# Side-chain substitutions in a minibinder for an acyltransferase

Our target is 1-acyl-sn-glycerol-3-phosphate acyltransferase from Eubacteriales: MAKKSRGLSWWYFLAKYVMLFFFKILHPYRIVGRENMPLSGRTLICSNHVTLGDPIYLGCAIPGRQLHYMAKAELFKNKLIGGFLKSLGAFPIARGTGGAEGIQTAIRLLEDEEVVCMFPEGTRSKTGEPLNPKTGIAMLAYKTQCTIVPVAIIGEGGMPPKVFKRMVINIGKPIPFDSLGLTEESNMLYRRVSREVFERVKALRAESLDIIENRWKRV

We start from this 64-residue minibinder: EPFTIEDLEEVKKILKAVAGALAKEIKEEDDDDDDNKEELKELLGYVIFTIAVIAILIKAKRNQ

A model of the two together, with the target as the first chain:
């Protein structure tokens, strides 16, 4: 089985081509920093979360690698719906009863040199303004020694992307594990690193707003 | 040729089955008490949109 065959099926490519064709019509969009995405290796994408469609936007923006996302375990109860979600890279995480199985799935995916996407805010921002990050991204990075790639998704006026409005997906420079200072299992260290990574996401968001408002033609 | 009409028809058939399953789950959920219903509605919207796009692509290929 080819390196990407299990995690990047022909159905995933078809879905990506279909969505890319219509994103130019439905969203005047720009992808910045596509070259920053690692071609291989344990990769943890850290993105702000503004719409339910953010996994689709990220999947279309990122070349060559299938992304994997946490989704509510309840969505997987119906086998047809669950199978569809799994074919797109989603995996279940239980709410309120502990997400330990979902976290272990994320660890295994990263150990297999796959791409896991996390939204450290833990919920969608309805206004587009960034929320406070949770510590899961730092914990996963500590346990797997993965590379973190910060990404920002933003629409016009700092709002969530809307149909027929401009949007930017901005892929930042990879943050190697060694540069994070994650030397031990520490809640204080996890909070510090999570905040630092998310500040990179916020900087990318600010840059992207400038692109939308002042530099759209030049990008 | 990267995707044949037969490939696209097969995927469309699967997506229609997924849409039917989603619509049934949405109909059986309580309107006021479950965030799950809103997520199912949004997912259904994406599935329906993808079906429409595939149908357009099939028509375009047949008209070549």
């Amino acid at each position: 089985m080819a390196k990407k065959s299990r995690g990047l099926s022909w159905w995933y490519f078809l879905a990506k081509y279909v969505m890319l064709f219509f994103f130019k019509i439905l969203h005047p969009y720009r992808i910045v920093g596509r070259e920053n995405m690692p071609l291989s290796g344990r990769t943890l994408i850290c993105s702000n979360h503004v719409t339910l469609g953010d996994p689709i936007y990220l999947g279309c923006a990122i070349p060559g690698r299938q992304l994997h996302y946490m989704a509510k375990a309840e969505l997987f109860k119906n086998k047809l719906i669950g199978g569809f979600l799994k074919s797109l890279g989603a995996f279940p995480i239980a709410r309120g009863t502990g997400g330990a199985e979902g976290i272990q799935t994320a660890i295994r995916l990263l150990e297999d040199e796959e791409v896991v996407c996390m939204f450290p805010e833990g919920t969608r921002s309805k206004t587009g303004e960034p929320l406070n990050p949770k510590t899961g991204i730092a914990m996963l990075a500590y346990k797997t020694q993965c590379t973190i790639v910060p990404v920002a998704i933003i629409g016009e006026g700092g709002m969530p992307p809307k149909v027929f409005k401009r949007m930017v997906i901005n892929i930042g420079k990879p943050i190697p594990f060694d540069s994070l200072g994650l030397t031990e299992e520490s809640n204080m260290l996890y909070r510090r690193v999570s905040r630092e990574v998310f500040e990179r996401v916020k900087a990318l968001r600010a840059e992207s707003l400038d692109i939308i408002e002042n530099r759209w033609k030049r990008v | 040729e990267p995707f044949t009409i037969e490939d696209l028809e097969e995927v469309k058939k699967i997506l229609k089955a997924v849409a039917g399953a989603l619509a049934k789950e949405i109909k059986e959920e309580d309107d006021d008490d479950d965030d799950n219903k809103e997520e199912l509605k949004e997912l259904l919207g994406y599935v329906i949109f993808t079906i429409a796009v595939i149908a357009i692509l099939i028509k375009a290929k047949r008209n070549q």

Every structure and every effect on binding here is a computer prediction, not a measurement.

## Glu42 to Arg

We begin on the binder's second helix, changing Glu42 to Arg. The starting design, our first reference, has no reliable placement on the target, so we cannot say what Glu42 touches. Under this substitution, predicted binding is essentially unaffected, and we keep the reference. Arg42 only grazes the target's Leu52, probably too little to matter.

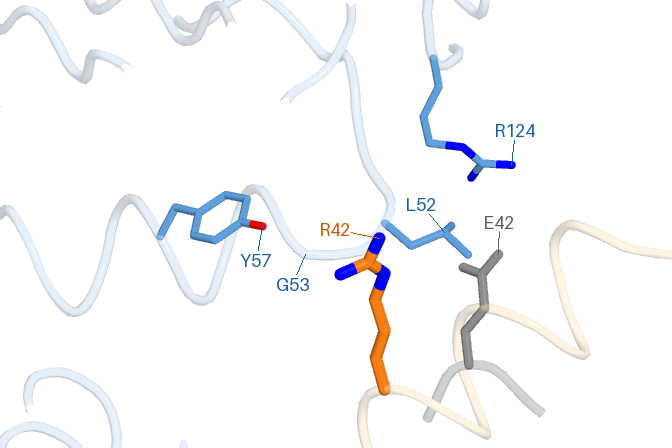
Glu42 to Arg, with the old side chain in gray, the new one in orange, and target residues Leu52, Gly53, Tyr57 and Arg124 in blue. These views use one predicted model apiece and draw its polar contacts as dashes; only those that persist from model to model count as bonds in the text.

## Glu39 to Arg

Now take the same charge reversal one turn earlier, Glu39 to Arg, again with no known contacts. It appears to impair predicted binding. The variant has no dependable placement either, so contacts cannot tell us why.

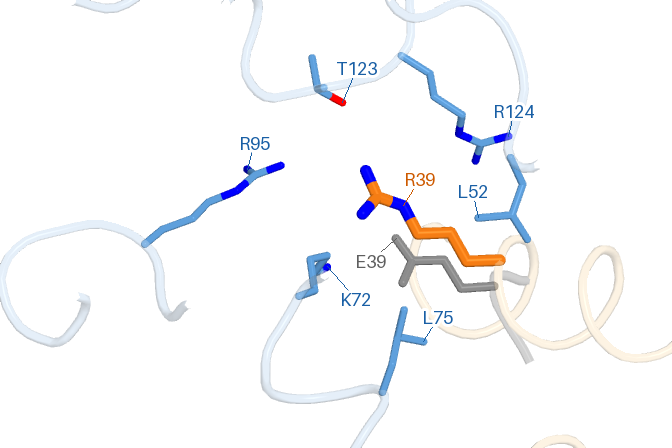
Glu39 to Arg, with target residues including Leu52, Lys72 and Arg124.

## Leu15 to Val, Glu39 to Gln, Ile54 to Met

Here Leu15 to Val, on the first helix, joins Glu39 to Gln and Ile54 to Met on the second. None of the old residues has an established partner. Were the binder to take on all three, we would expect a loss of binding. The complex stays uncertain, and we cannot single out a cause.

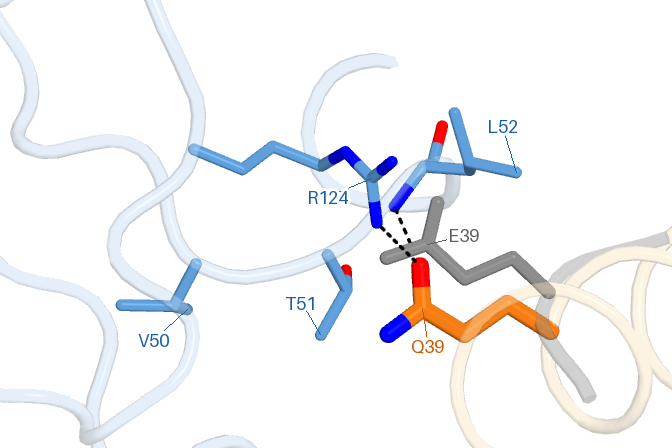
Glu39 to Gln, with the old binder laid onto the new pose beside target residues Val50, Thr51, Leu52 and Arg124.

## Ile56 to Glu

Ile56 to Glu puts a charge in place of a hydrophobic side chain late in the second helix, where contacts are also unknown. For the modelled complex, this is an affinity-neutral change. The binder still finds no convincing position, and the reference stands.

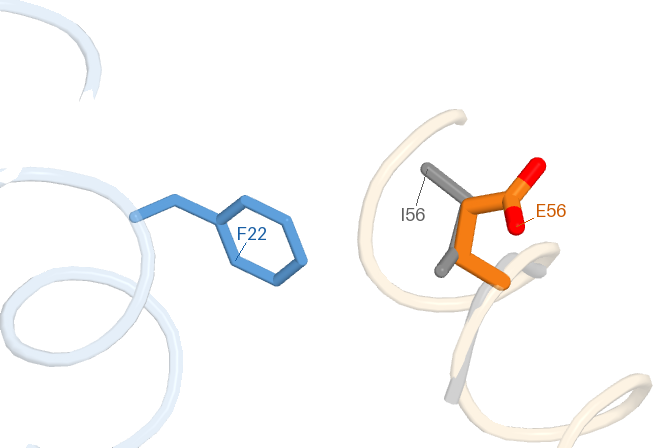
Ile56 to Glu, with the target's Phe22.

## Ala17 to Glu, Leu22 to Arg, Glu42 to Arg

Next, Ala17 to Glu and Leu22 to Arg add charges to the first helix, alongside Glu42 to Arg. We still have no trustworthy contacts to start from. Under these substitutions, predicted binding is worse, and the placement remains unresolved. Arg42 alone is neutral, which casts suspicion on the other two without separating them.

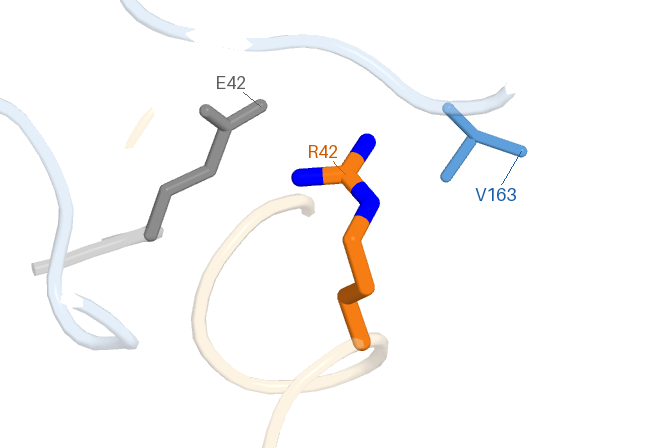
Glu42 to Arg, with the old binder laid onto the new pose and the target's Val163 drawn.

## Leu40 to Tyr

Leu40 to Tyr brings an aromatic ring to a second-helix position with no established partner. It appears to improve predicted binding, and this variant becomes the reference. We now have a placement we can read, with Tyr40 resting against the target's Leu75. The broad ring plausibly supplies a hydrophobic contact that helps settle the binder.

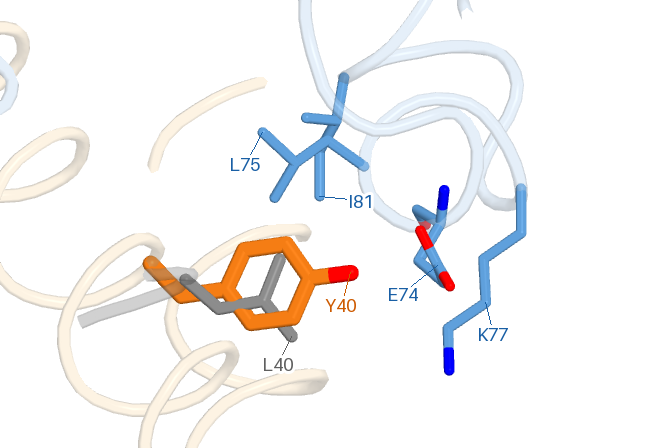
Leu40 to Tyr, with target residues Glu74, Leu75, Lys77 and Ile81.

## Phe3 to Pro, Ile14 to Phe

This variant pairs Phe3 to Pro with Ile14 to Phe. Phe3, in the binder's opening loop, touches the target's Trp10 and Leu14, while Ile14, on the first helix, has no consistent partner. Were the binder to adopt both, the predicted result would be an improvement in binding, so we carry both forward.

Pro3 keeps only the Trp10 contact, and Phe14 reaches the target's Leu80 and Phe84. The binder's Phe49, Thr50 and Ile54 gain contacts with the target's Val18, Trp11 and Leu14, respectively, while its Tyr46 leaves the target's Gly53. The new ring may fill a hydrophobic gap while proline makes room for the second helix, but we cannot divide the credit.

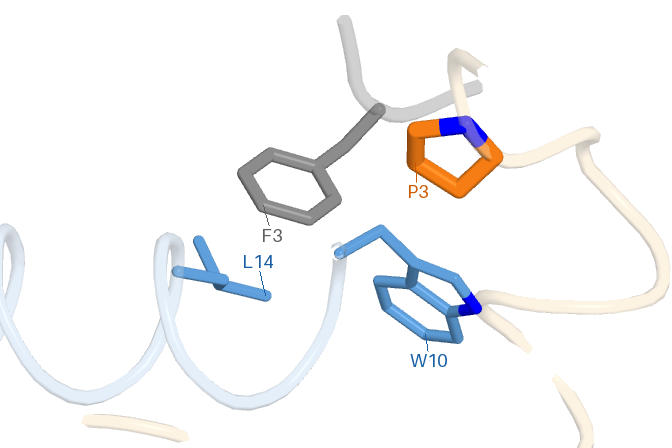
Phe3 to Pro, with target residues Trp10 and Leu14.

## Val18 to Lys, Ala21 to Lys, Glu25 to Leu

Along the binder's first helix, we have Val18 to Lys, Ala21 to Lys and Glu25 to Leu. Val18 sits against the target's Leu80 and Phe84, Ala21 meets its Leu80 and Ile81, and Glu25 brushes its Asn78 and Ile81. For the modelled complex, this is a strongly affinity-reducing change. The binder loses its defined position, probably because two long, charged side chains now face a hydrophobic patch, though none of the three is tested alone.

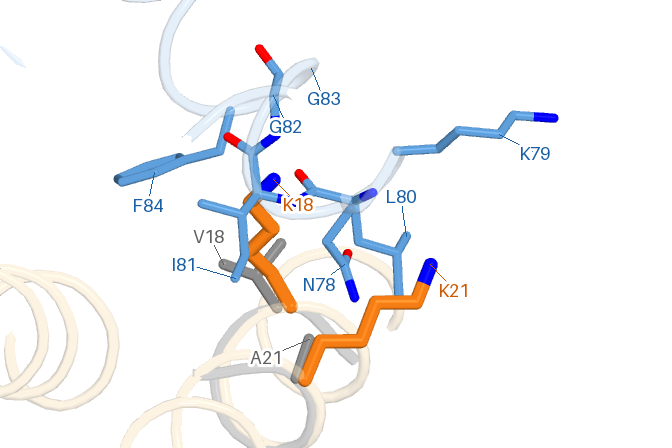
Ala21 to Lys and Val18 to Lys, with the variant laid onto the earlier pose beside target residues including Leu80, Ile81 and Phe84.

## Val47 to Trp

Val47, on the binder's second helix, also touches the target's Phe84. Under Val47 to Trp, predicted binding is far worse. No reliable placement survives, which suggests that the bulky indole cannot fit where valine does.

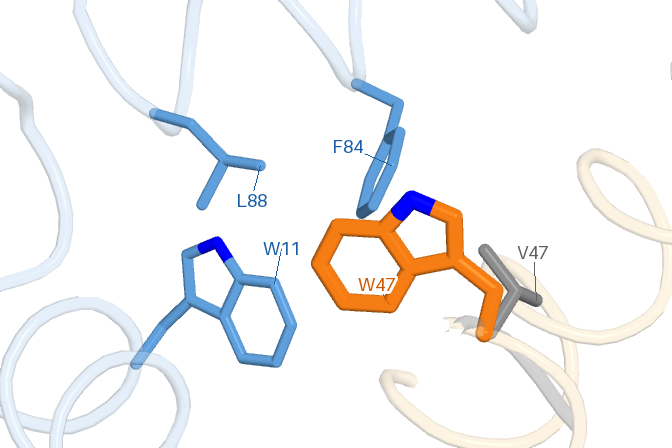
Val47 to Trp, with the variant laid onto the earlier pose beside target residues Trp11, Phe84 and Leu88.

## Ala17 to Glu, Phe49 to Tyr, Ile54 to Glu

Now consider Ala17 to Glu, Phe49 to Tyr and Ile54 to Glu. Ala17 contacts the target's Leu80, Phe49 its Val18 and Phe22, and Ile54 its Leu14. The combination appears to impair predicted binding.

The binder shifts. Glu17 only skims Leu80, Tyr49 lies against the target's Phe22 and Leu26, and Glu54 has no stable partner. The binder's Phe14, Tyr46 and Thr50 also lose contacts, although its Leu43 picks up the target's Leu52. Each substitution adds polarity against hydrophobic surface, so any of them could contribute.

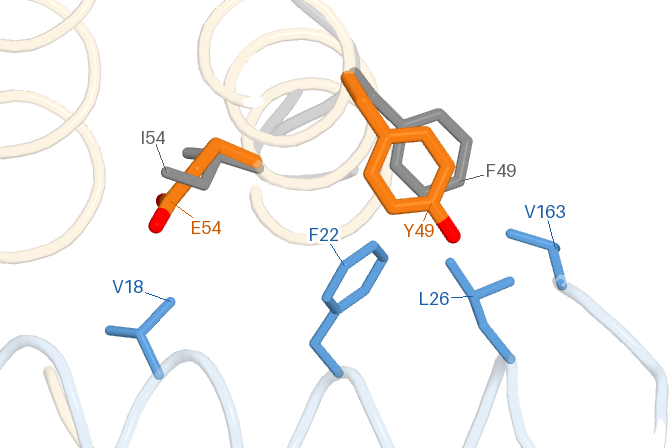
Phe49 to Tyr and Ile54 to Glu, with the old binder laid onto the new pose and target residues Val18, Phe22, Leu26 and Val163 drawn.

## Val18 to Ala

We return to the binder's Val18, which lies against the target's Leu80 and Phe84. Were the binder to take on Val18 to Ala, we would expect a large loss of binding. Alanine hardly reaches either partner, and a new contact between the binder's Glu25 and the target's Ile81 does not compensate. Valine's two methyl groups seem to fill important space.

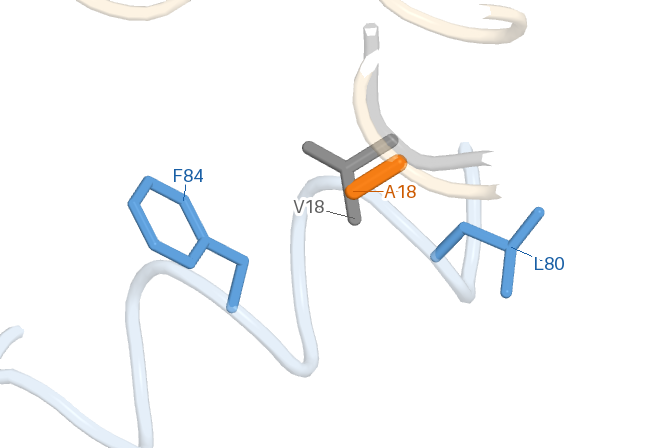
Val18 to Ala, with target residues Leu80 and Phe84.

## Val47 to Met, Ile54 to Leu

Val47 to Met and Ile54 to Leu reshape the side chains that meet the target's Phe84 and Leu14, respectively. In the modelled complex, this variant sharply reduces affinity and has no dependable placement. Both new residues are hydrophobic, so shape probably matters at one or both sites.

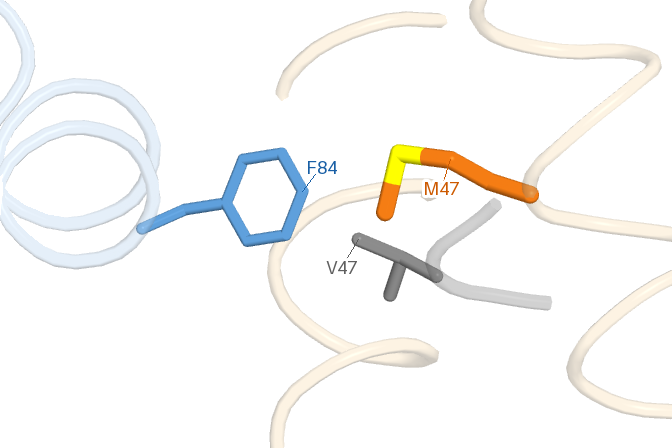
Val47 to Met, with the target's Phe84.

## Tyr40 to Leu, Val47 to Met

This time Val47 to Met comes with Tyr40 to Leu. In the reference, Tyr40 touches the target's Leu75 and Ile81, and Val47 its Phe84. Under this pair, predicted binding is far worse, and the binder's position is again uncertain. Losing the helpful tyrosine may contribute, and Met47, shared with the previous variant, is also a suspect.

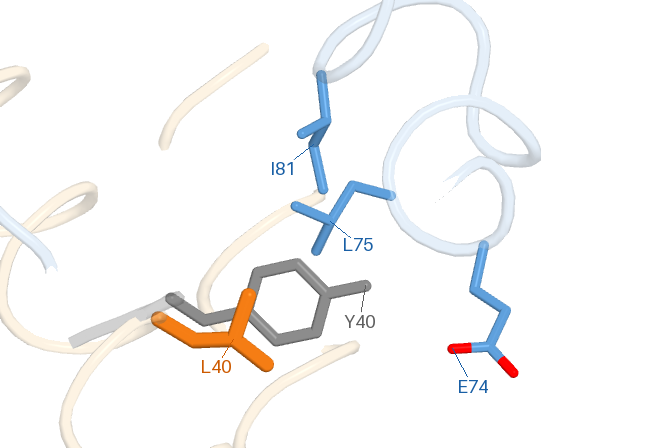
Tyr40 to Leu, with the variant laid onto the earlier pose beside target residues Glu74, Leu75 and Ile81.

## Glu42 to Phe

The binder's Glu42 now lies against the target's Leu52. Glu42 to Phe appears to improve predicted binding, giving us a new reference. The ring meets the target's Phe23 and Gly53. The binder's Tyr46 also gains the target's Phe22, while its Glu39 loses the target's Leu75. This largely nonpolar spot probably suits a ring better than a charge, consistent with arginine bringing no gain earlier.

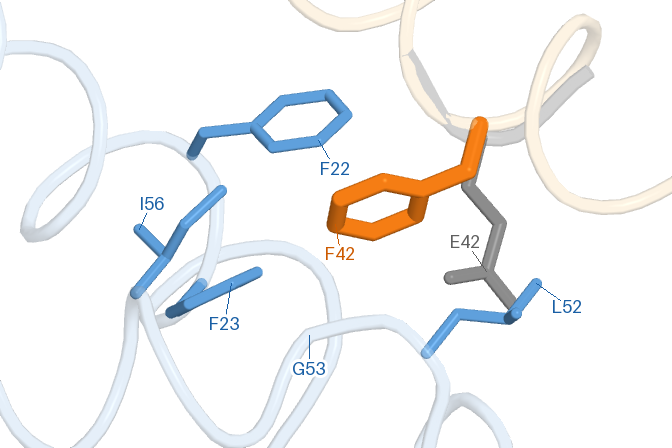
Glu42 to Phe, with target residues Phe22, Phe23, Leu52, Gly53 and Ile56.

## Asp35 to Glu, Glu39 to Asp

Asp35 to Glu and Glu39 to Asp change the lengths of two acidic side chains on the second helix. Asp35 forms a salt bridge with the target's Arg124, while Glu39 bridges to its Lys72 and touches its Leu52. Were the binder to take on both, we would expect no real change in binding, so the reference stays.

Those contacts persist, Glu35 also leans on Arg124, and Asp39 adds a bridge to it. The binder's Phe42 trades the target's Gly53 for Ile56. The target's flexible, basic side chains seem to accommodate either arrangement of the acids.

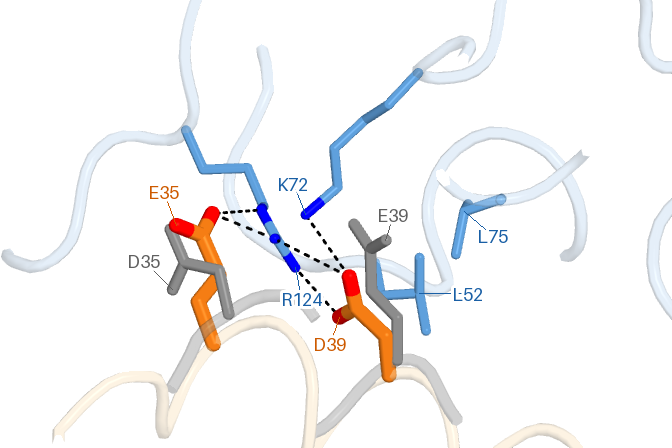
Glu39 to Asp and Asp35 to Glu, with target residues Leu52, Lys72, Leu75 and Arg124.

## Asp7 to Gln, Ala17 to Lys, Asn36 to Leu

Here we combine Asp7 to Gln and Ala17 to Lys on the first helix with Asn36 to Leu on the second. Asp7 touches the target's Trp10, Ala17 touches its Leu80, and Asn36 hydrogen-bonds to its Lys72. For the modelled complex, this is an affinity-enhancing change, and the variant becomes the reference.

Gln7 and Lys17 keep the same partners, while Leu36 exchanges the hydrogen bond for packing against the target's Glu74 and Leu75. That packing could explain the gain, but the other two substitutions may matter as much.

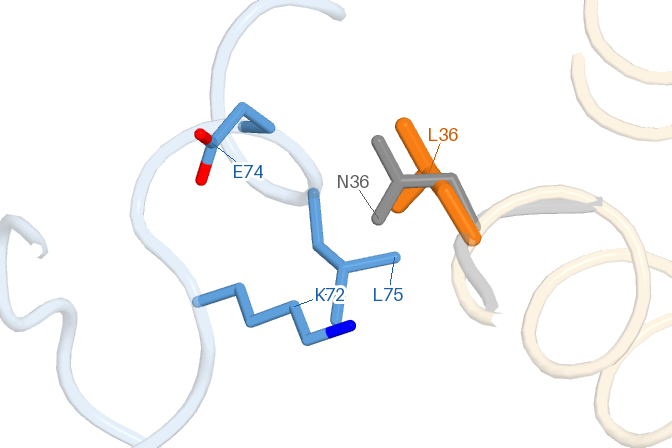
Asn36 to Leu, with target residues Lys72, Glu74 and Leu75.

## Pro3 to Arg, Ala21 to Leu, Val47 to Leu

Pro3 to Arg, Ala21 to Leu and Val47 to Leu each enlarge a side chain. Pro3 meets the target's Trp10, Ala21 its Leu80 and Ile81, and Val47 its Phe84. Under these substitutions, predicted binding is far worse.

All three positions keep their partners. Elsewhere, the binder's Phe14 and Tyr40 lose the target's Leu80 and Ile81, respectively, while its Val18 and Phe42 gain the target's Ile81 and Ile56. These exchanges do not readily explain so large a drop. Crowding at position 47 would fit the earlier variants, but it is not isolated here.

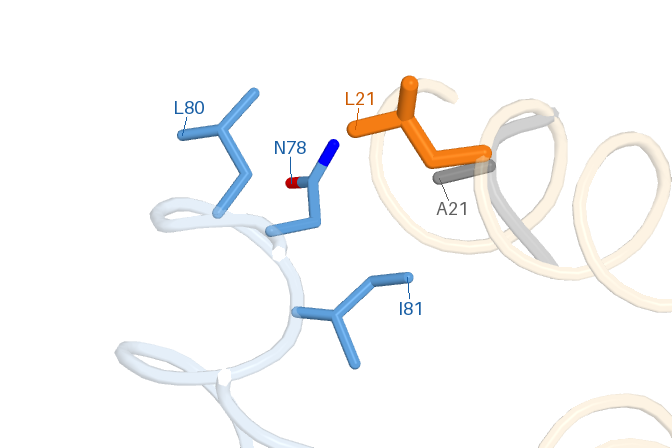
Ala21 to Leu, with target residues Asn78, Leu80 and Ile81.

## The resulting design and what the target wants

Our best design carries Phe3 to Pro, Asp7 to Gln, Ile14 to Phe, Ala17 to Lys, Asn36 to Leu, Leu40 to Tyr and Glu42 to Phe. It is predicted to bind far better than the starting design, with a confidently modelled interface.

Here is its sequence: EPPTIEQLEEVKKFLKKVAGALAKEIKEEDDDDDDLKEEYKFLLGYVIFTIAVIAILIKAKRNQ

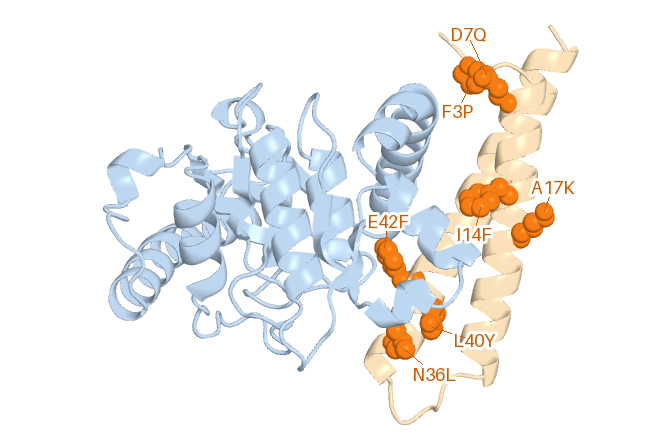
The whole final complex, with the target in pale blue, the binder in pale orange, and side chains that differ from the start as orange spheres.

The predictions favor closely fitted hydrophobic side chains around the target's Leu80, Ile81 and Phe84, supplied by the binder's Phe14, Val18, Ala21 and Val47. Size seems to matter in both directions: alanine at binder position 18 and tryptophan at 47 are each very costly alone, and every variant that enlarges Val47 fares far worse.

They also favor aromatic rings at binder positions 40, beside the target's Leu75 and Ile81, and 42, beside its Gly53. Each helps as a single substitution. Farther along, the binder's Tyr46, Phe49, Thr50, Val53 and Ile54 cover the target's hydrophobic helix from Trp11 to Ile25, with Tyr46 hydrogen-bonding to the backbone of the target's Ala15.

Charge has its place too. The predictions support acids at binder positions 35 and 39, facing the target's Lys72, Arg124 and Lys126, with some freedom in length. They disfavor arginine at 39, changes in size at the two key valines, and combinations that put charges on the binder's hydrophobic face at positions 18, 21, 22 or 54.